User: The target is methylated-DNA--[protein]-cysteine S-methyltransferase from Alcaligenaceae.

Target sequence: MSSTTPIIYYASAKTDIATVLVATLNEEIYSISLGDSEKEPLQDLRDYVAEHLSDADIHKADKNNQLLNQSLKLLTDYLSSPSVATYKKMQKLPLYIEGTEFQKKVWHVLKDIPVGKTASYSEIAHHIGSPKAVRAVANACAHNRHGIVVPCHRVLRSDGGISGYRWGVERKKQIIALEAKAV

Starting minibinder: MELDDDQYRLFRRLMALFKYRLRRRRAEGFVSNSMLMDIWIELADEFDDEMDDDLYDFFYDEMRRYYRRFQ

Folding the sequences together gives this model.
Amino acid sequence: MSSTTPIIYYASAKTDIATVLVATLNEEIYSISLGDSEKEPLQDLRDYVAEHLSDADIHKADKNNQLLNQSLKLLTDYLSSPSVATYKKMQKLPLYIEGTEFQKKVWHVLKDIPVGKTASYSEIAHHIGSPKAVRAVANACAHNRHGIVVPCHRVLRSDGGISGYRWGVERKKQIIALEAKAV
Amino acid sequence: MELDDDQYRLFRRLMALFKYRLRRRRAEGFVSNSMLMDIWIELADEFDDEMDDDLYDFFYDEMRRYYRRFQ
Repeated sequence: MSSTTPIIYYASAKTDIATVLVATLNEEIYSISLGDSEKEPLQDLRDYVAEHLSDADIHKADKNNQLLNQSLKLLTDYLSSPSVATYKKMQKLPLYIEGTEFQKKVWHVLKDIPVGKTASYSEIAHHIGSPKAVRAVANACAHNRHGIVVPCHRVLRSDGGISGYRWGVERKKQIIALEAKAV
Repeated sequence: MELDDDQYRLFRRLMALFKYRLRRRRAEGFVSNSMLMDIWIELADEFDDEMDDDLYDFFYDEMRRYYRRFQ
């Protein structure tokens, strides 16, 4: 009894700055993505699953999915009015983490950047003991599939410039600004 | 811009590869910012040993500029 089709469940909710789509695999959050509507994040989910978990089925969740309900409530509350308290609750969400050991190290360190603060890619590289790996840190940030909870939006170039964001540079600016007001 | 001849030749090649991969994704449907980032990561990884830091930043900026017009 070892073979079952993996099932990814998803749901989304609108906020002023984005539609947030959360996907789960088993009892872990598979991804958190942002878009103008459900369309773009759902297509991104389908594409990613086809490449990385090709035998999985993707289903829209019903209203009884407790992990999705909890996750969307925390994310929508946070994006409406960020707070340290809400972010601490989000940090306890069970994440499905898939990546290289270097990527996991980067993502772990990102969670230590406080709400309302930012860090440079260079600072992250120094913190993880690989001070010359600035480009590798930037690439690890770009690989992040758990928006907001793993806070790659809080990472900037050393000159304070925004290099990029998987869910759009303008959205990254909006989230940084919203978090700055919370502190 | 501070690209030498070899880096500028590489930039031209990178942009051609990027445009090709973008067109392929477009033929399959719309292209999200997430898909753009995937193409960029693929090319950045493939050519990491060949790109200096100036080219890395320049290519990223030019790719974003092209994508904004592509939308």

Advisor: All effects on binding described here, like the structures behind them, are predicted by computer rather than measured in a laboratory.

User: The first design mutates the binder with Phe30→Asn. What happens?

Advisor: Phe30 sits in a loop and rests against the target's Glu40. Computed binding drops sharply, so the starting design remains the incumbent. The variant cannot be placed reliably on the target. A small polar amide may be a poor substitute for the ring's broad nonpolar surface.

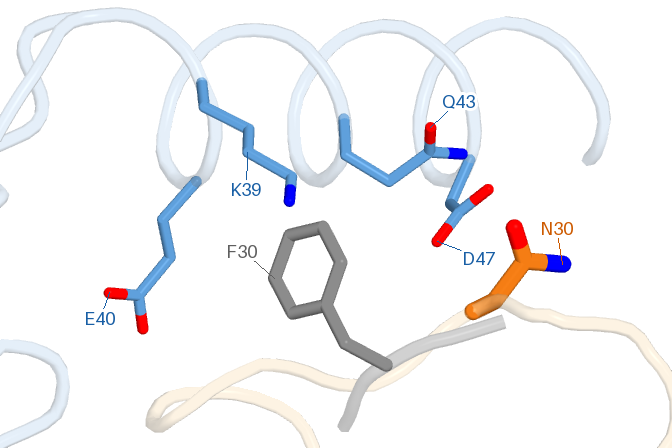
Phe30→Asn overlaid on the earlier pose near target Lys39, Glu40 and Gln43, with the old side chain gray, the new one orange and target residues blue. In every panel, a dashed line is a polar contact in that particular model; the text counts only contacts that most of the models share.

User: What about Ile41→Leu, in the binder's second helix?

Advisor: Ile41 touches target Ala142 and His143. This design outperforms the start in silico and becomes the incumbent. Leu41 keeps both contacts and adds target Asn139. Binder Met37 also reaches target Ala142, while binder Asp45 loses its hydrogen bond to Asn139. Branching farther from the backbone probably lets the same hydrophobic bulk fit better.

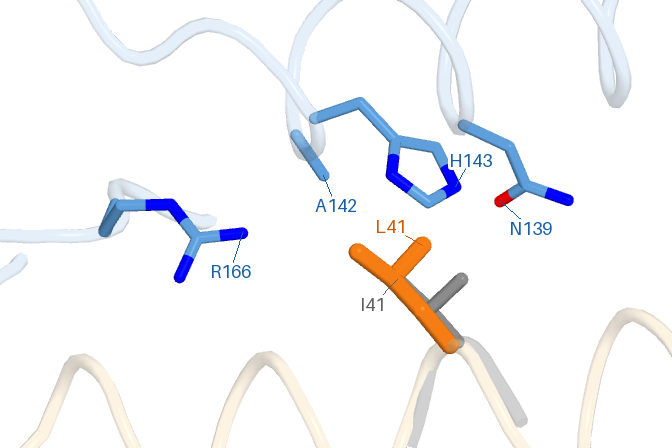
Ile41→Leu beside target Asn139, Ala142 and His143.

User: With Leu41 carried forward, how does Ser34→Gln fare?

Advisor: Ser34, early in helix 2, lies against target Asp44 and Arg166 and makes several hydrogen bonds to Arg166, one between the two backbones. The variant comes out far behind in the prediction, with no dependable binding geometry. Glutamine is probably too long for a spot where the chains approach so closely.

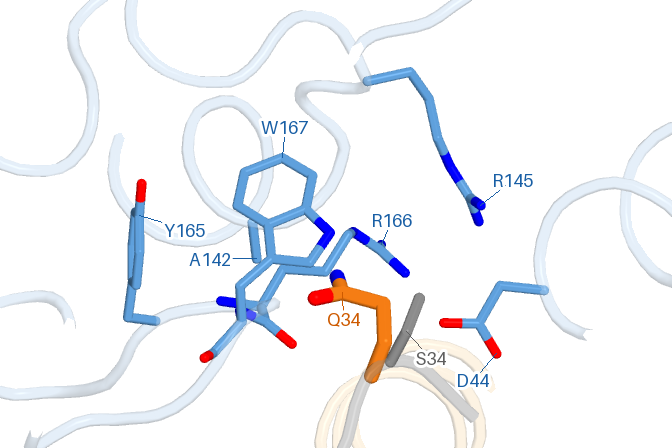
Ser34→Gln overlaid on the earlier pose near target Asp44, Arg145 and Arg166.

User: And Met37→Arg?

Advisor: Met37, a turn farther along helix 2, contacts target Ala142 and Arg166. The mutant is expected to be a much weaker binder and is dropped. Its placement is uncertain, but putting a positive charge beside Arg166 plausibly replaces nonpolar packing with repulsion.

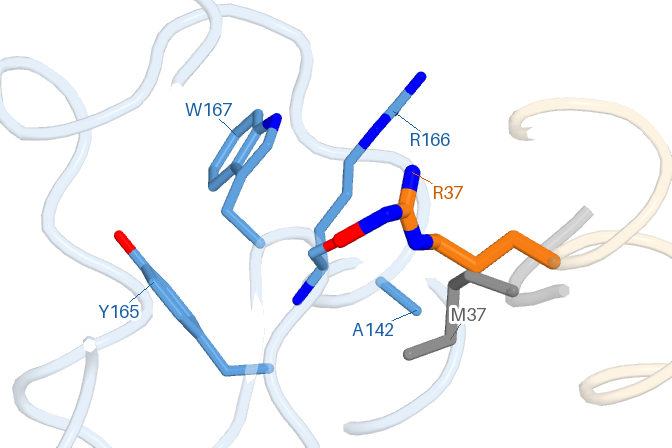
Met37→Arg with target Ala142, Tyr165, Arg166 and Trp167.

User: What does Leu41→Lys do?

Advisor: Leu41 covers target Asn139, Ala142 and His143. Computed binding goes down steeply, and leucine stays. No convincing complex emerges. The patch accommodates both isoleucine and leucine, so the cost of partly burying a charge is a likely cause.

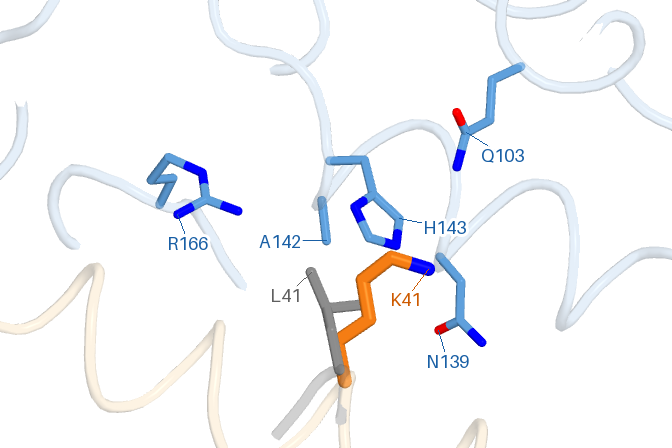
Leu41→Lys overlaid on the earlier pose near target Asn139, Ala142 and His143.

User: How about the pair Ser32→Asp/Ser34→Ile?

Advisor: Ser32, in the loop before helix 2, touches target Glu40 and hydrogen-bonds to target Asp44, while Ser34 meets target Asp44 and Arg166. The pair underperforms badly in silico and yields no trustworthy arrangement. Aspartate could repel the two acids, and branched isoleucine could crowd the backbone contact, but their effects cannot be separated.

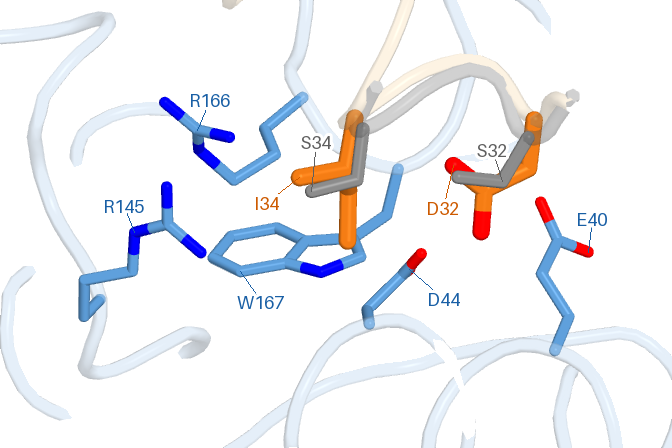
Ser32→Asp/Ser34→Ile overlaid on the earlier pose near target Glu40, Asp44 and Arg166.

User: And Ser32→Ala/Met51→Pro?

Advisor: Ser32 bonds to target Asp44, and Met51, in the loop after helix 2, has a backbone hydrogen bond with target Arg135. This design falls far behind the incumbent in the prediction, and its position on the target is unresolved. Alanine removes a hydroxyl and proline restricts the backbone, so either or both could be responsible.

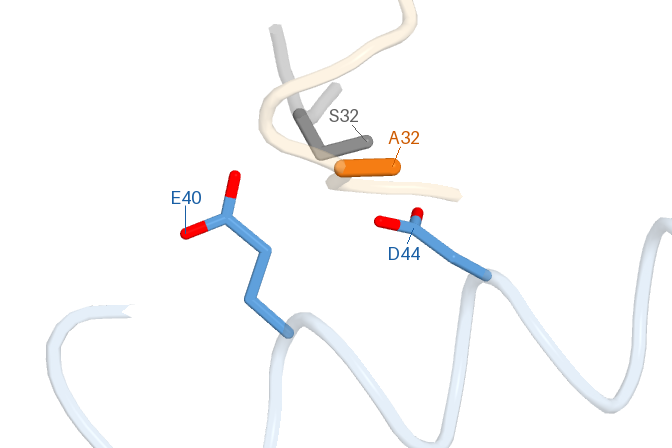
Ser32→Ala overlaid on the earlier pose near target Glu40 and Asp44.

User: What comes of Asp57→Phe, in the binder's third helix?

Advisor: Asp57 has no consistent partner on the target. Computed binding goes up, and Phe57 joins Leu41 in the incumbent. The ring settles against target Tyr121 and Ala138, while binder Asn33 and Arg64 pick up target Trp167 and Val169, respectively. Binder Leu41 and Tyr56 lose contacts with target Asn139, and binder Tyr60 loses its hydrogen bond to target Ser163. Covering an unused nonpolar patch apparently outweighs those losses.

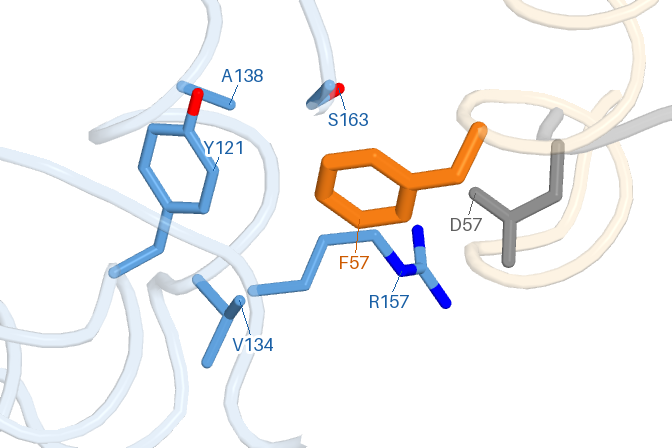
Asp57→Phe among target Tyr121, Val134, Ala138 and Arg157.

User: What if that position then takes Phe57→Met?

Advisor: This replaces the ring lying on target Tyr121 and Ala138. The result is expected to be a far weaker binder, so Phe57 stays. Met57 contacts only target Arg157, and elsewhere binder Met35 parts from target Gln43. A thin, flexible chain probably cannot cover the patch as a flat ring does.

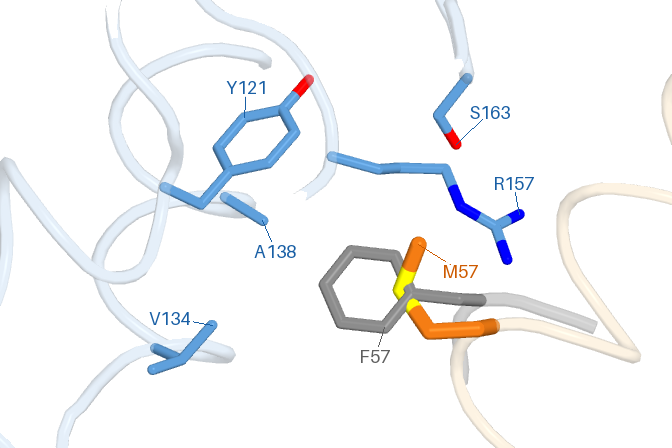
Phe57→Met with target Tyr121, Ala138 and Arg157.

User: How does Met35→Glu/Phe57→Asp compare?

Advisor: In the incumbent, Met35 of helix 2 touches target Gln43, and Phe57 covers target Tyr121 and Ala138. The pair underperforms by a wide margin in silico. Glu35 lands near the like charges of target Asp44 and Asp47, and Asp57 finds no lasting contact. The earlier contacts with target Asn139 and Ser163 return, but packing against target Lys39, Gln43 and Trp167 is lost. Removing the ring undoes an earlier predicted gain; repulsion at Glu35 may add to the cost, though it is not tested alone.

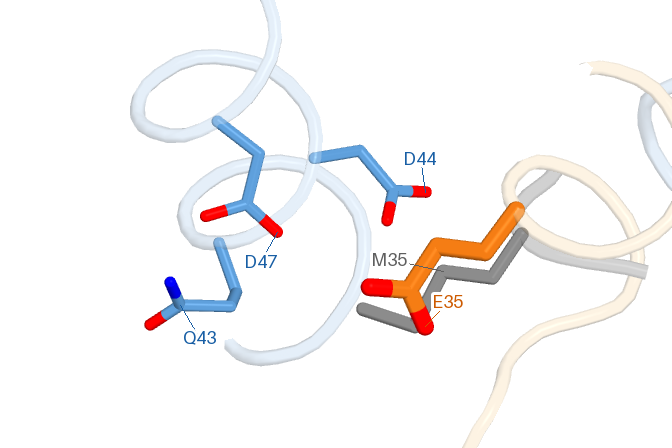
Met35→Glu near target Gln43, Asp44 and Asp47.

User: What about Met37→Tyr?

Advisor: Met37 now nestles against target Ala142, Tyr165 and Arg166. Tyrosine comes out behind in the prediction and is not kept. It touches the same three residues, and binder Tyr56 even regains a hydrogen bond to target Asn139, so the contacts do not explain the decline.

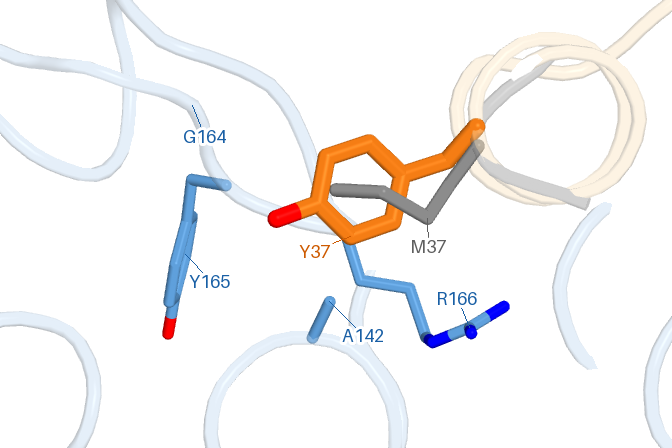
Met37→Tyr beside target Ala142, Tyr165 and Arg166.

User: And Phe30→Leu?

Advisor: The incumbent's Phe30 spans target Lys39, Glu40 and Gln43. Computed binding is essentially unchanged, and the incumbent stands. Leu30 keeps Lys39 and Glu40, although neither it nor binder Met35 reaches Gln43. Compared with asparagine, this suggests that nonpolar bulk matters more here than aromaticity.

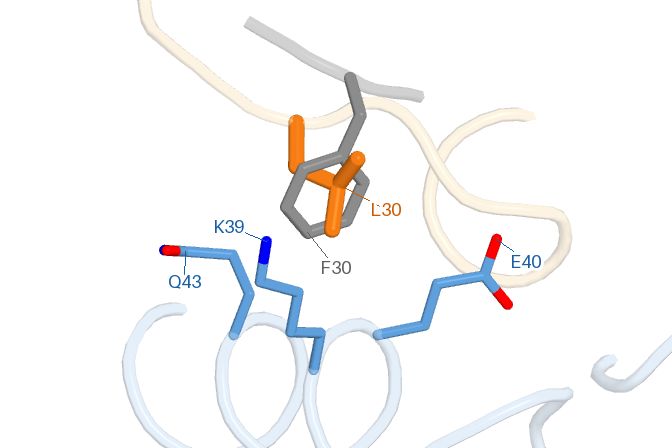
Phe30→Leu against target Lys39, Glu40 and Gln43.

User: What does Ser34→Gln do now that the binder has Phe57?

Advisor: Ser34 still touches target Asp44 and holds target Arg166 through several hydrogen bonds. Computed binding again falls steeply, so serine stays. This time there are contacts to inspect: Gln34 touches both residues but makes none of those hydrogen bonds. Binder Asp38 also loses its salt bridge to target Arg145, and binder Met35 leaves target Gln43. That supports the idea that a longer side chain disrupts the close backbone approach.

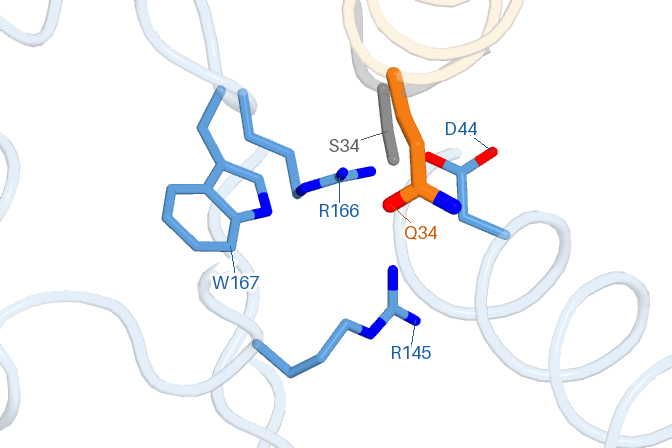
Ser34→Gln with target Asp44, Arg145 and Arg166.

User: How does Phe57→Leu turn out?

Advisor: Phe57's partners are target Tyr121 and Ala138. The leucine design underperforms in silico and is set aside. Leu57 misses both and only grazes target Arg157. Hydrophobicity alone seems insufficient here without the ring's reach and shape.

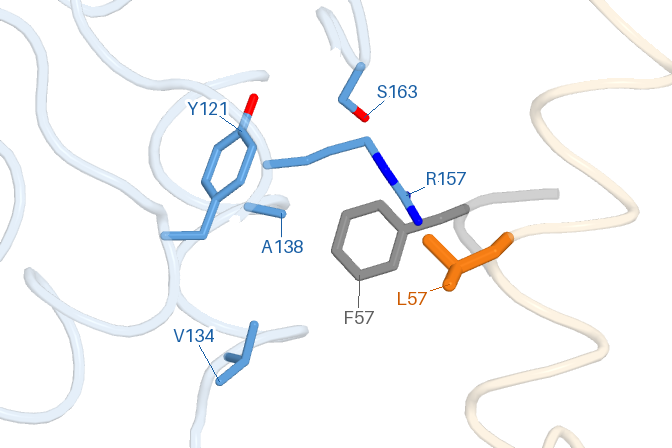
Phe57→Leu near target Tyr121, Ala138 and Arg157.

User: What happens with Ser32→Thr/Arg64→Glu?

Advisor: Ser32 touches target Glu40 and bonds to target Asp44, while Arg64 in helix 3 leans on target Val169. The pair comes out ahead in the prediction, and both mutations enter the incumbent. Thr32 preserves serine's interactions and adds packing against Asp44, plausibly through its extra methyl group. Glu64 still touches Val169 and gains a hydrogen bond to its backbone. Either could help, and no design separates them.

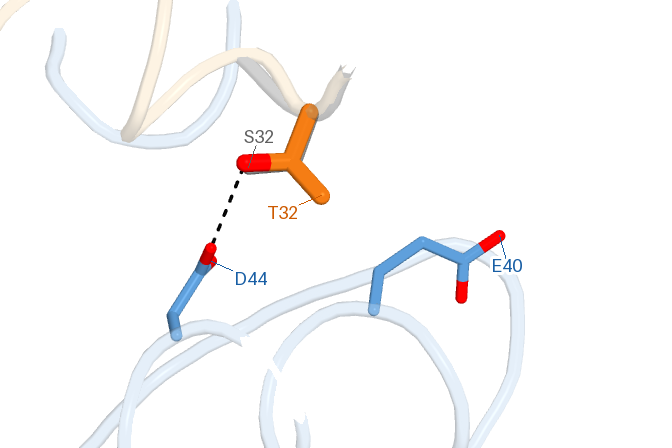
Ser32→Thr beside target Glu40 and Asp44.

User: And Phe30→Leu on this incumbent?

Advisor: Phe30 still lies across target Lys39, Glu40 and Gln43. The two designs are about level in silico, so phenylalanine is retained. Leucine again holds only Lys39 and Glu40, suggesting that the Gln43 contact contributes little.

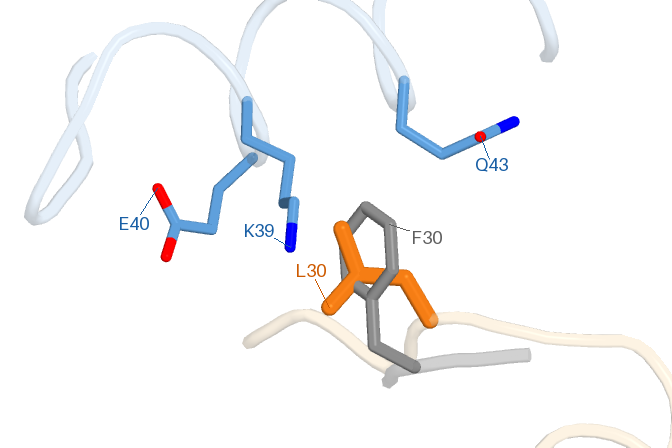
Phe30→Leu with target Lys39, Glu40 and Gln43.

User: How about Phe30→Lys/Phe57→Met?

Advisor: Phe30 has those same three partners, and Phe57 now contacts target Tyr121, Ala138 and Arg157. The double mutant is expected to be a weaker binder, and the incumbent holds. Lys30 trades its packing for a salt bridge with target Glu40, while Met57 keeps Tyr121 and Arg157 but misses Ala138. Binder Asp53 gains contact with target Arg135, but binder Asp52 and Tyr56 lose hydrogen bonds to target Arg135 and Asn139, respectively. Methionine is a likely culprit given its earlier result, and lysine's own effect is unknown.

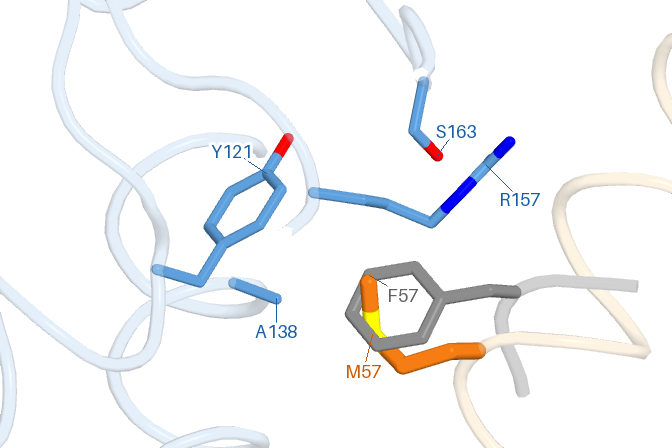
Phe57→Met among target Tyr121, Ala138 and Arg157.

User: Which design is best overall, and what does this target want from a binder?

Advisor: The best carries Ser32→Thr/Ile41→Leu/Asp57→Phe/Arg64→Glu. It comes out far ahead of the start in the prediction, with a confidently modelled interface.

Final sequence: MELDDDQYRLFRRLMALFKYRLRRRRAEGFVTNSMLMDIWLELADEFDDEMDDDLYFFFYDEMERYYRRFQ

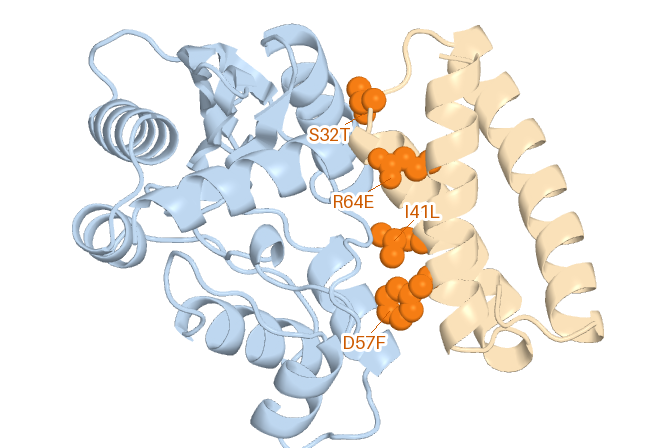
The whole final complex, with the target pale blue, the binder pale orange and side chains that differ from the start as orange spheres.

The predictions favor nonpolar side chains shaped to each patch. These are leucine at binder position 41 against target Ala142 and His143, methionine at 37 against target Ala142, Tyr165 and Arg166, and phenylalanine at 57 against target Tyr121, Ala138 and Arg157. Binder position 30 accepts phenylalanine or leucine.

Among polar contacts, they favor a small serine at binder position 34, hydrogen-bonded to target Arg166. Threonine at 32 and glutamate at 64 are favored as a pair, bonding to target Asp44 and the backbone of target Val169. Binder Asp38, Asp48 and Asp61 form modelled salt bridges with target Arg166, Arg135 and Arg157, respectively, though no mutation tests them.

On the binder, the predictions argue against positive charges at 37 or 41, tyrosine at 37, glutamine at 34, asparagine at 30, and aspartate, methionine or leucine at 57. Acids at 32 or 35, near target Asp44, also look unfavorable, but that evidence comes only from paired mutations.